# Mutating a nanobody against a bacterial peptidase A2 domain protein

The target was a bacterial protein containing a peptidase A2 domain, and the sequence used may cover just one domain.

Target sequence: MCEAQKYSFVSGDAALGEASFSPYLPLTLVYQQSSVTATGLLDTGASVNVLPYLLGVELGYEWERQTTAVNLTGNLAQYEARAVLVQAFVGQFDPVQLVLAWTKATNVPLILGQVNFFMEFDVCFYRSQLQFEIRPKT

The site on the target included a helix (Y53 to E58), a strand (V36 to T39), nearby Y24, and loops at V10 to S11 and T106 to P109. The binder was a 118-residue nanobody, numbered here sequentially and not by an antibody scheme.

Starting sequence: ELQLVESGGGLVQAGGSLTVSCAASGFTFSSYTMHWSRQAPGKERELVATIFTSGKTHYADTVKGRFTISRDNAKNTLYLQMNSLKPEDTAMYYCARYSHLEAFRLYWGQGTQVTVSG

Here is the predicted structure of the unmutated complex.
Amino acid sequence: MCEAQKYSFVSGDAALGEASFSPYLPLTLVYQQSSVTATGLLDTGASVNVLPYLLGVELGYEWERQTTAVNLTGNLAQYEARAVLVQAFVGQFDPVQLVLAWTKATNVPLILGQVNFFMEFDVCFYRSQLQFEIRPKT
Amino acid sequence: ELQLVESGGGLVQAGGSLTVSCAASGFTFSSYTMHWSRQAPGKERELVATIFTSGKTHYADTVKGRFTISRDNAKNTLYLQMNSLKPEDTAMYYCARYSHLEAFRLYWGQGTQVTVSG
Repeated sequence: MCEAQKYSFVSGDAALGEASFSPYLPLTLVYQQSSVTATGLLDTGASVNVLPYLLGVELGYEWERQTTAVNLTGNLAQYEARAVLVQAFVGQFDPVQLVLAWTKATNVPLILGQVNFFMEFDVCFYRSQLQFEIRPKT
Repeated sequence: ELQLVESGGGLVQAGGSLTVSCAASGFTFSSYTMHWSRQAPGKERELVATIFTSGKTHYADTVKGRFTISRDNAKNTLYLQMNSLKPEDTAMYYCARYSHLEAFRLYWGQGTQVTVSG
């Protein structure tokens, strides 16, 4: 049984409107020689992971070199997206490879979804305690 | 309190040059990625230029080779040098603060108008 790591929900900034608590996960993304720390929204309603445009740029991906198109749904459907592979470091766990839909959208969070974040990690949400736990799959 | 105040906009003839700047306060300026975006009448806001905390820069294809983004962390000021200006560069130019750790929160200034005639 792998040891779980615990995290707190993050509250919204009251200066920008209504406070809310959401499960944002800190993680480090690595591509070639680039390493970028970010927070990803754990979203069980998302079919895929979504990588915001500027984060992909900072990691060193080149838009024109990505050839595998991805169709997103909802409010992101109007934006073109392309598949990229990244190494992800979550807490003290061994790194995993994530497939991300790299979108031209700039006003979106990093989204961690069913394919493939939740295929690599099991997550328990304790919303009443404003906490969640993550452990790697067995 | 966080403030982003753009200035330096104005009327300029095609082929001319202009520098716009953004004074930042209320946060640790050097810890954030900064970018310029622009919005022309009837158009969606588009990303123009980005400068990351590492100093790495990125430009939209429509401005590469003509525009230069820079920052002075000692003065908490972001700059956009615009050369070889075209009428299609006419827009309101906005300074913005960005962080991958706070991507759900975007902060924009009020904008400065750049108008290119001719």

At the start, the nanobody's CDR2 loop and framework residue L47 lay against the target helix, while CDR3 reached from that helix across the strand to target Y24 and S11.

A script chose the mutations, and each trial was built on and compared with the best design so far, called the working design. All structures and outcomes were computed, so statements about binding reflect predicted interface quality, with no experiment behind them.

## Trial 1: H100Y and E102Q

Owing to H100Y and E102Q, the complex was predicted to strengthen. In CDR3, tyrosine gave up histidine's contacts with target V36 and E58 but still packed on A38 and L55. It kept its backbone pairing with target T39, and both new residues added backbone hydrogen bonds there. Closer pairing with the strand may explain the gain, though neither mutation was tried alone. Both were carried forward.

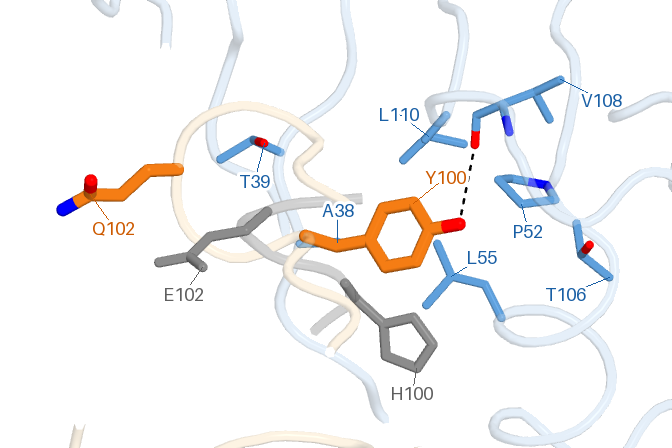
H100Y and E102Q near target A38, T39 and L55, with old side chains gray, new ones orange and target residues blue. The close-ups each come from a single predicted structure, whose polar contacts are dashed; the discussion ignores those that don't recur across predictions.

## Trial 2: Y100K and F104E

The expected effect of Y100K and F104E on affinity was detrimental. Lysine formed a salt bridge with target E58 but lost the backbone pairing with T39. Glutamate hydrogen-bonded to target Y24 but left N107, and binder H58 lost its bond to target Y53. The new polar contacts apparently could not make up for two aromatic rings.

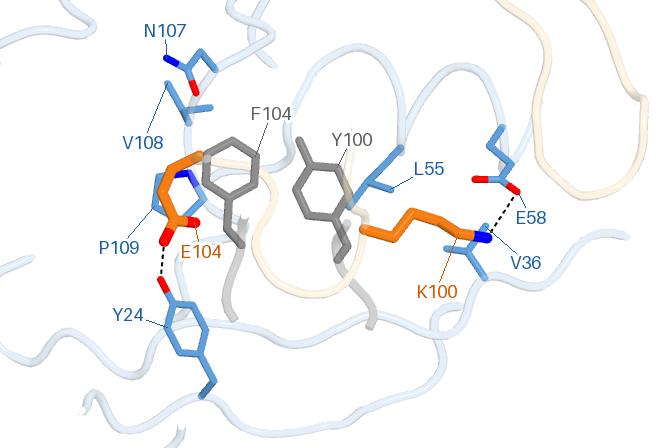
Y100K and F104E with target Y24, L55, E58 and N107 to P109.

## Trial 3: A103W

The takeaway for A103W was that predicted binding deteriorated. Alanine had packed on target Y24, and tryptophan kept that contact, added a hydrogen bond to it and reached V108 and P109. These added contacts did not explain the decline.

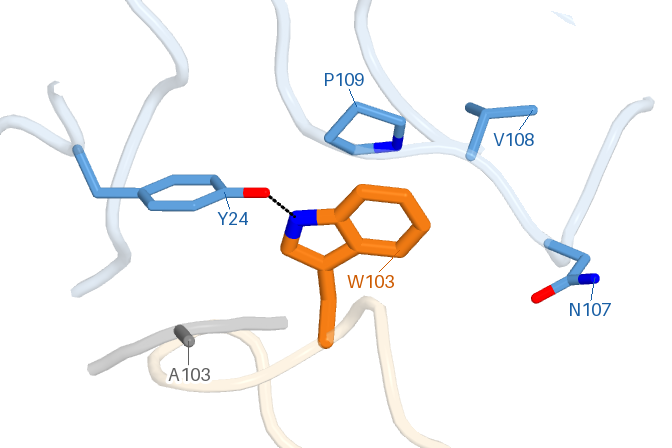
A103W near target Y24, V108 and P109, with the old binder laid onto the new pose.

## Trial 4: F52L and Y100R

If tested, F52L with Y100R would be expected to come out far behind the working design. Binder F52 had covered target L54, V57 and E58, while binder Y100 bridged the strand and helix. The variant could not be placed reliably on the target, so its contacts were unknown and neither mutation could be singled out.

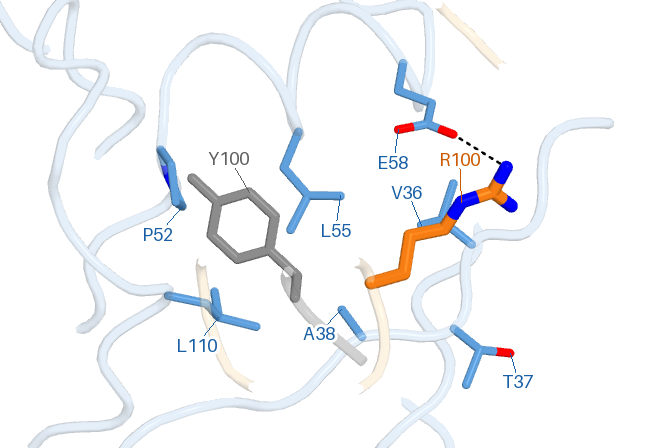
Y100R with target V36, A38, L55 and E58.

## Trial 5: A103G and R105Q

A103G with R105Q improved modelled binding. Glycine traded alanine's packing on target Y24 for a backbone hydrogen bond to T39. Arginine had only grazed target S11 to D13, and glutamine made no lasting contact. Glycine's flexibility may have let CDR3 settle against the strand, although removing arginine could also have helped. Both mutations joined the working design.

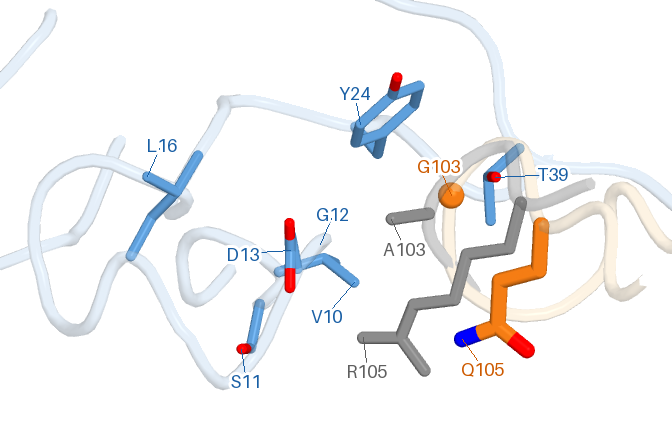
A103G and R105Q with target S11 to D13, Y24 and T39.

## Trial 6: Y98S and L106T

The variant with Y98S and L106T was predicted to bind about as well as the working design. Serine lost tyrosine's packing on target L54 and its hydrogen bond to the backbone of target T106. Threonine only brushed target N107, where leucine had packed. These contacts at the ends of CDR3 seemed dispensable, but the mutations were not kept.

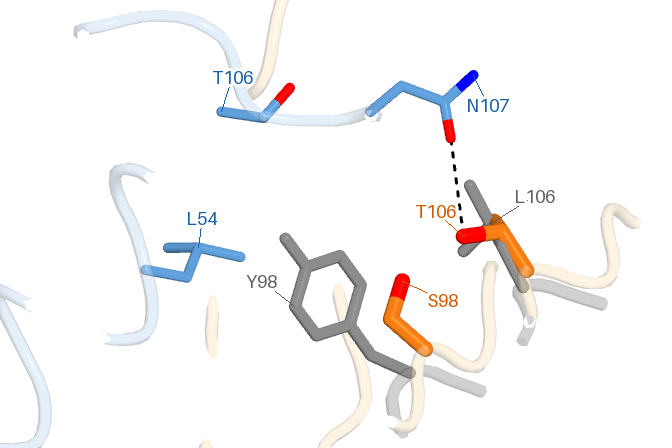
Y98S and L106T with target L54, T106 and N107.

## Trial 7: K56L and F104G

With K56L and F104G, the modelled complex weakened greatly. Leucine's side chain could not replace lysine's hydrogen bond from CDR2 to the backbone of target V57. Glycine removed the ring that had rested on target N107, V108 and P109. Two separate parts of the interface lost contact, and either could have driven the drop.

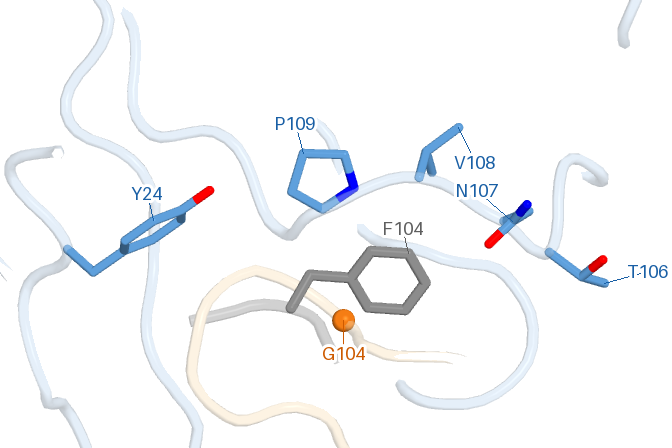
F104G with target Y24 and T106 to P109.

## Trial 8: G103F and F104S

The computed effect of G103F and F104S on affinity was severely detrimental. The new phenylalanine lost glycine's bond to target T39 and merely skimmed G12, S20 and Y24, while serine let go of the N107 to P109 loop. The nanobody shifted, and its Y100 lost the backbone pairing with target T39. A ring placed one position earlier was evidently no substitute.

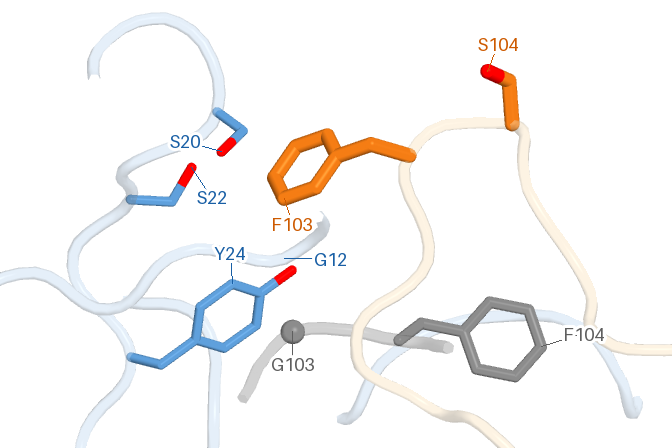
G103F and F104S near target G12, S20 and Y24, with the old binder laid onto the new pose.

## Trial 9: K56H and F104S

For K56H and F104S, the upshot was a steep fall in predicted binding. Neither new residue held a stable contact, so the bond to target V57 and the packing on N107 to P109 both vanished, and the nanobody shifted. As in trial 7, the two losses could not be separated.

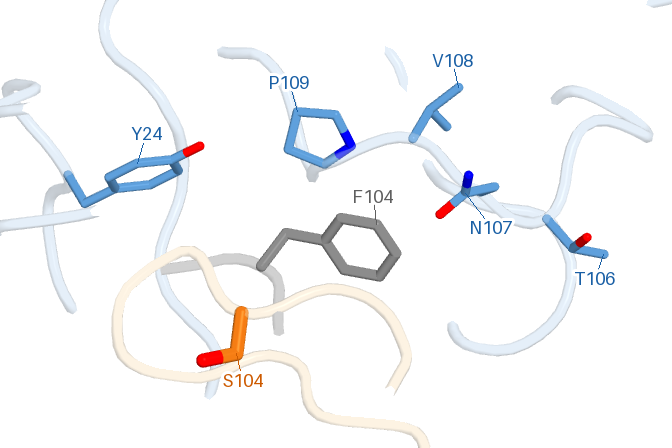
F104S with target Y24 and T106 to P109.

## Trial 10: G103A and F104N

In a test, G103A with F104N would be expected to trail the working design. Alanine returned to target Y24 at the cost of the backbone bond to T39. Asparagine still touched target V108 and P109 but not N107. A small polar amide probably covered this loop less well than a phenyl ring, though alanine may have shared the blame.

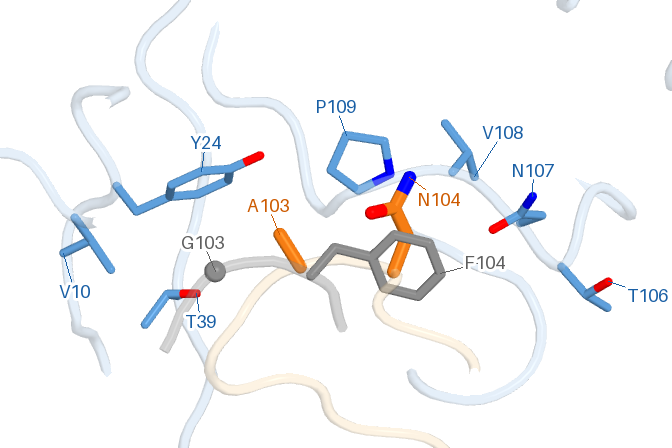
G103A and F104N with target Y24, T39 and N107 to P109.

## Trial 11: K56T and H58I

K56T with H58I sharply weakened predicted binding. The shorter threonine lost the bond to the backbone of target V57. Isoleucine still packed on V57 but lost histidine's hydrogen bond and packing with target Y53, and binder F52 slipped off target L54. CDR2 seemed to need polar contacts with this helix as well as hydrophobic ones.

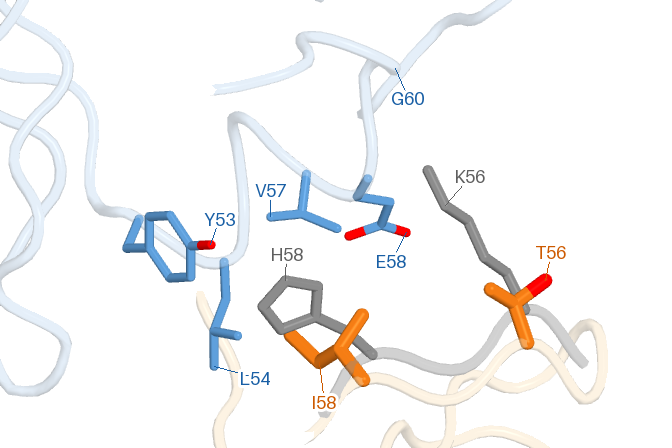
K56T and H58I with target Y53, L54, V57 and E58.

## Trial 12: L101F

As a variant of the working design, L101F was a weaker predicted binder. Leucine had packed on target T37, whereas phenylalanine made only glancing contact with T39. Both are hydrophobic, so the flat, rigid ring was probably a poorer shape for this stretch of strand.

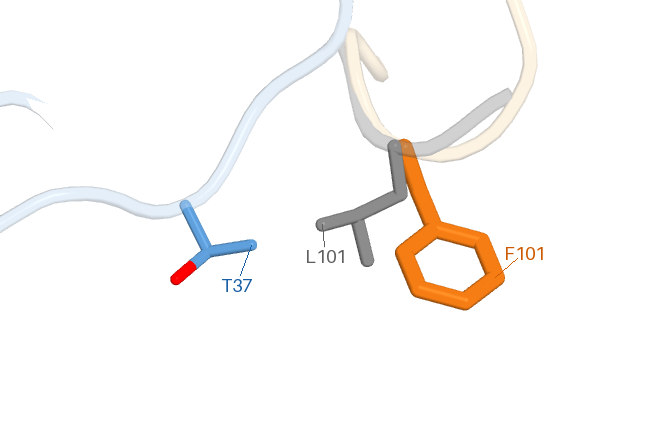
L101F beside target T37.

## Trial 13: F104I

Owing to F104I, the complex was expected to weaken. Isoleucine retained target V108 and P109 and reached P52, but lost N107. Binder Y100 also moved, leaving contacts it had by then with target P52, V108 and P109 for V36 and E58. This lone mutation suggested that binder position 104 needed more than hydrophobicity.

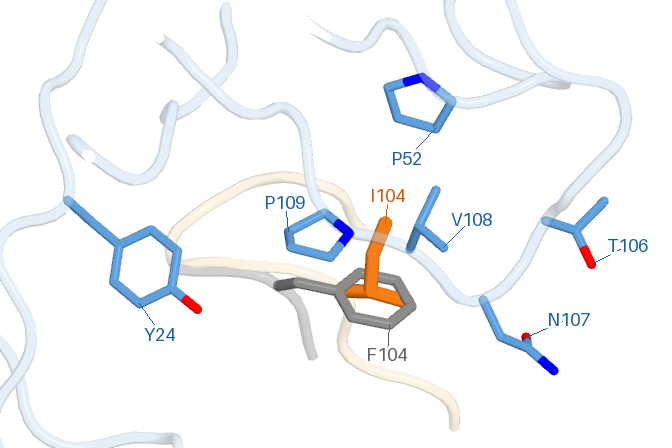
F104I with target Y24, P52 and N107 to P109.

## Trial 14: F104V

The predicted effect of F104V on affinity was unfavorable. Valine touched target N107, V108 and P109 just as phenylalanine had, and binder Y100 moved as in trial 13. The contacts alone gave no clear explanation, but a broad ring may cover the same residues more fully than a short, branched side chain.

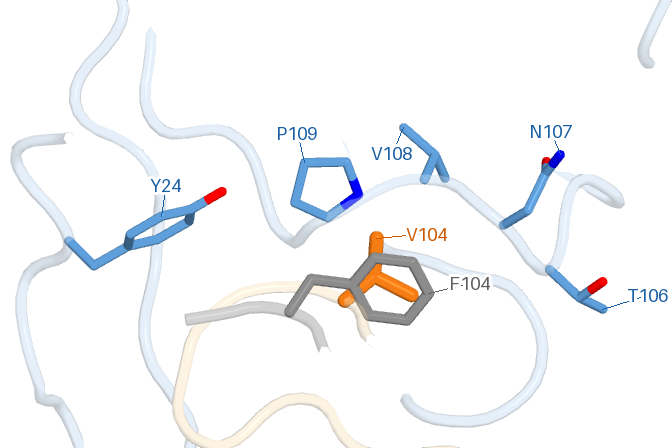
F104V with target Y24 and T106 to P109.

## Trial 15: F52I and H58I

The takeaway for F52I and H58I was that modelled binding deteriorated badly. Binder position 52 lost its hold on target L54, V57 and E58, while binder position 58 kept V57 but lost Y53. The two isoleucines apparently lacked the reach and hydrogen bonding that the rings had offered the helix.

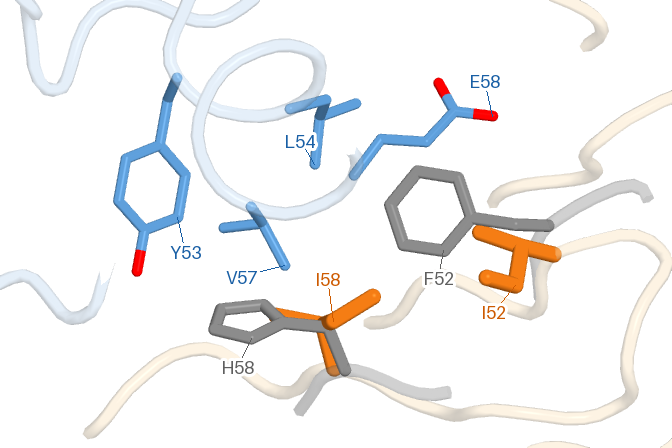
F52I and H58I with target Y53, L54, V57 and E58.

## Trial 16: T33I

If tested, T33I would be expected to come out ahead of the working design. This CDR1 threonine had made no consistent contact, and isoleucine only grazed target E58. Binder Y100, however, exchanged target P52, V108 and P109 for packing on V36 and a hydrogen bond to E58, while binder F104 gained target Y24.

The benefit may have been indirect, through the seating of CDR3. Y100 had moved the same way in trials 13 and 14, so that move alone could not explain it. T33I was carried forward.

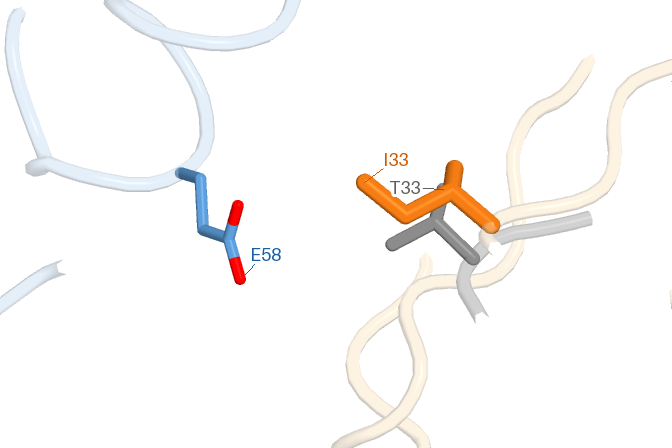
T33I beside target E58.

## Trial 17: H58M and F104W

H58M with F104W greatly weakened computed binding. Tryptophan kept all of phenylalanine's partners and added a hydrogen bond to the backbone of target V108. Methionine packed on target Y53 and V57 without histidine's hydrogen bond, and binder L47 and K56 lost their helix contacts. This pointed toward trouble at the helix, though tryptophan's bulk could not be cleared.

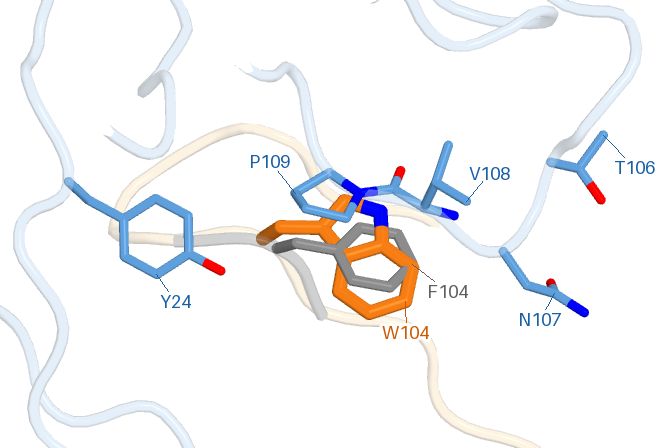
F104W with target Y24 and T106 to P109.

## Trial 18: H58I

The H58I variant was predicted to be a far weaker binder than the working design. Isoleucine lost the hydrogen bond to target Y53 and sat only loosely against the helix. Binder L47 came off target Y53 and L54, and binder K56 lost its bond to V57. Because H58I did this alone, it probably contributed to the declines in trials 11 and 15.

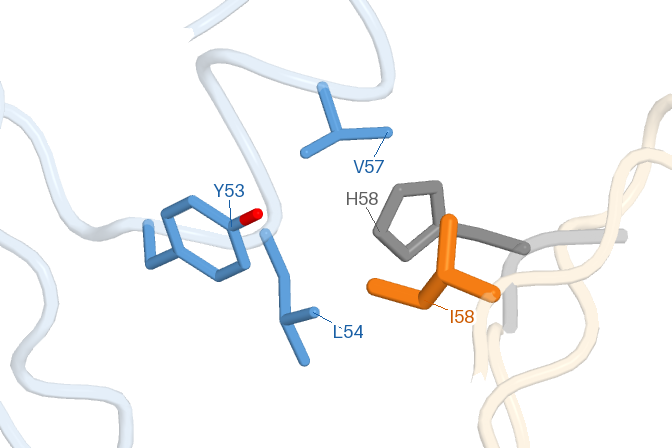
H58I with target Y53, L54 and V57.

## The final design

The best design came from trial 16 and carried T33I, H100Y, E102Q, A103G and R105Q. It was predicted to bind far better than the starting nanobody, with a confidently modelled interface.

Final sequence: ELQLVESGGGLVQAGGSLTVSCAASGFTFSSYIMHWSRQAPGKERELVATIFTSGKTHYADTVKGRFTISRDNAKNTLYLQMNSLKPEDTAMYYCARYSYLQGFQLYWGQGTQVTVSG

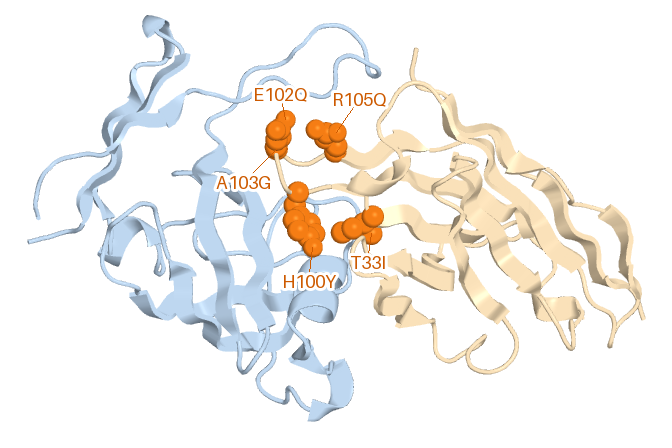
The whole final complex, with the target pale blue, the binder pale orange and side chains that differ from the start as orange spheres.

## What this target wants from a binder

At the target helix, the predictions favored histidine at binder position 58, hydrogen-bonded to target Y53. Around it, binder L47, T50 and F52 covered target L54, and binder K56 reached the backbone of V57. The case for keeping the ring at 52 and the long donor at 56 was less direct, since both changed only in paired mutations.

At the target strand, they favored backbone hydrogen bonds to T39 from binder Y100 and G103, with binder L101 on target T37. At the target's N107 to P109 loop, they favored phenylalanine at binder position 104, where every variant with a replacement fared worse. Isoleucine helped at binder position 33 despite little direct contact, while binder positions 98 and 106 tolerated smaller polar residues.

In the binder, the predictions argued against nonpolar replacements at 58, positive charges at 100 (tried only in pairs), phenylalanine at 101, bulky rings at 103 and smaller side chains at 104.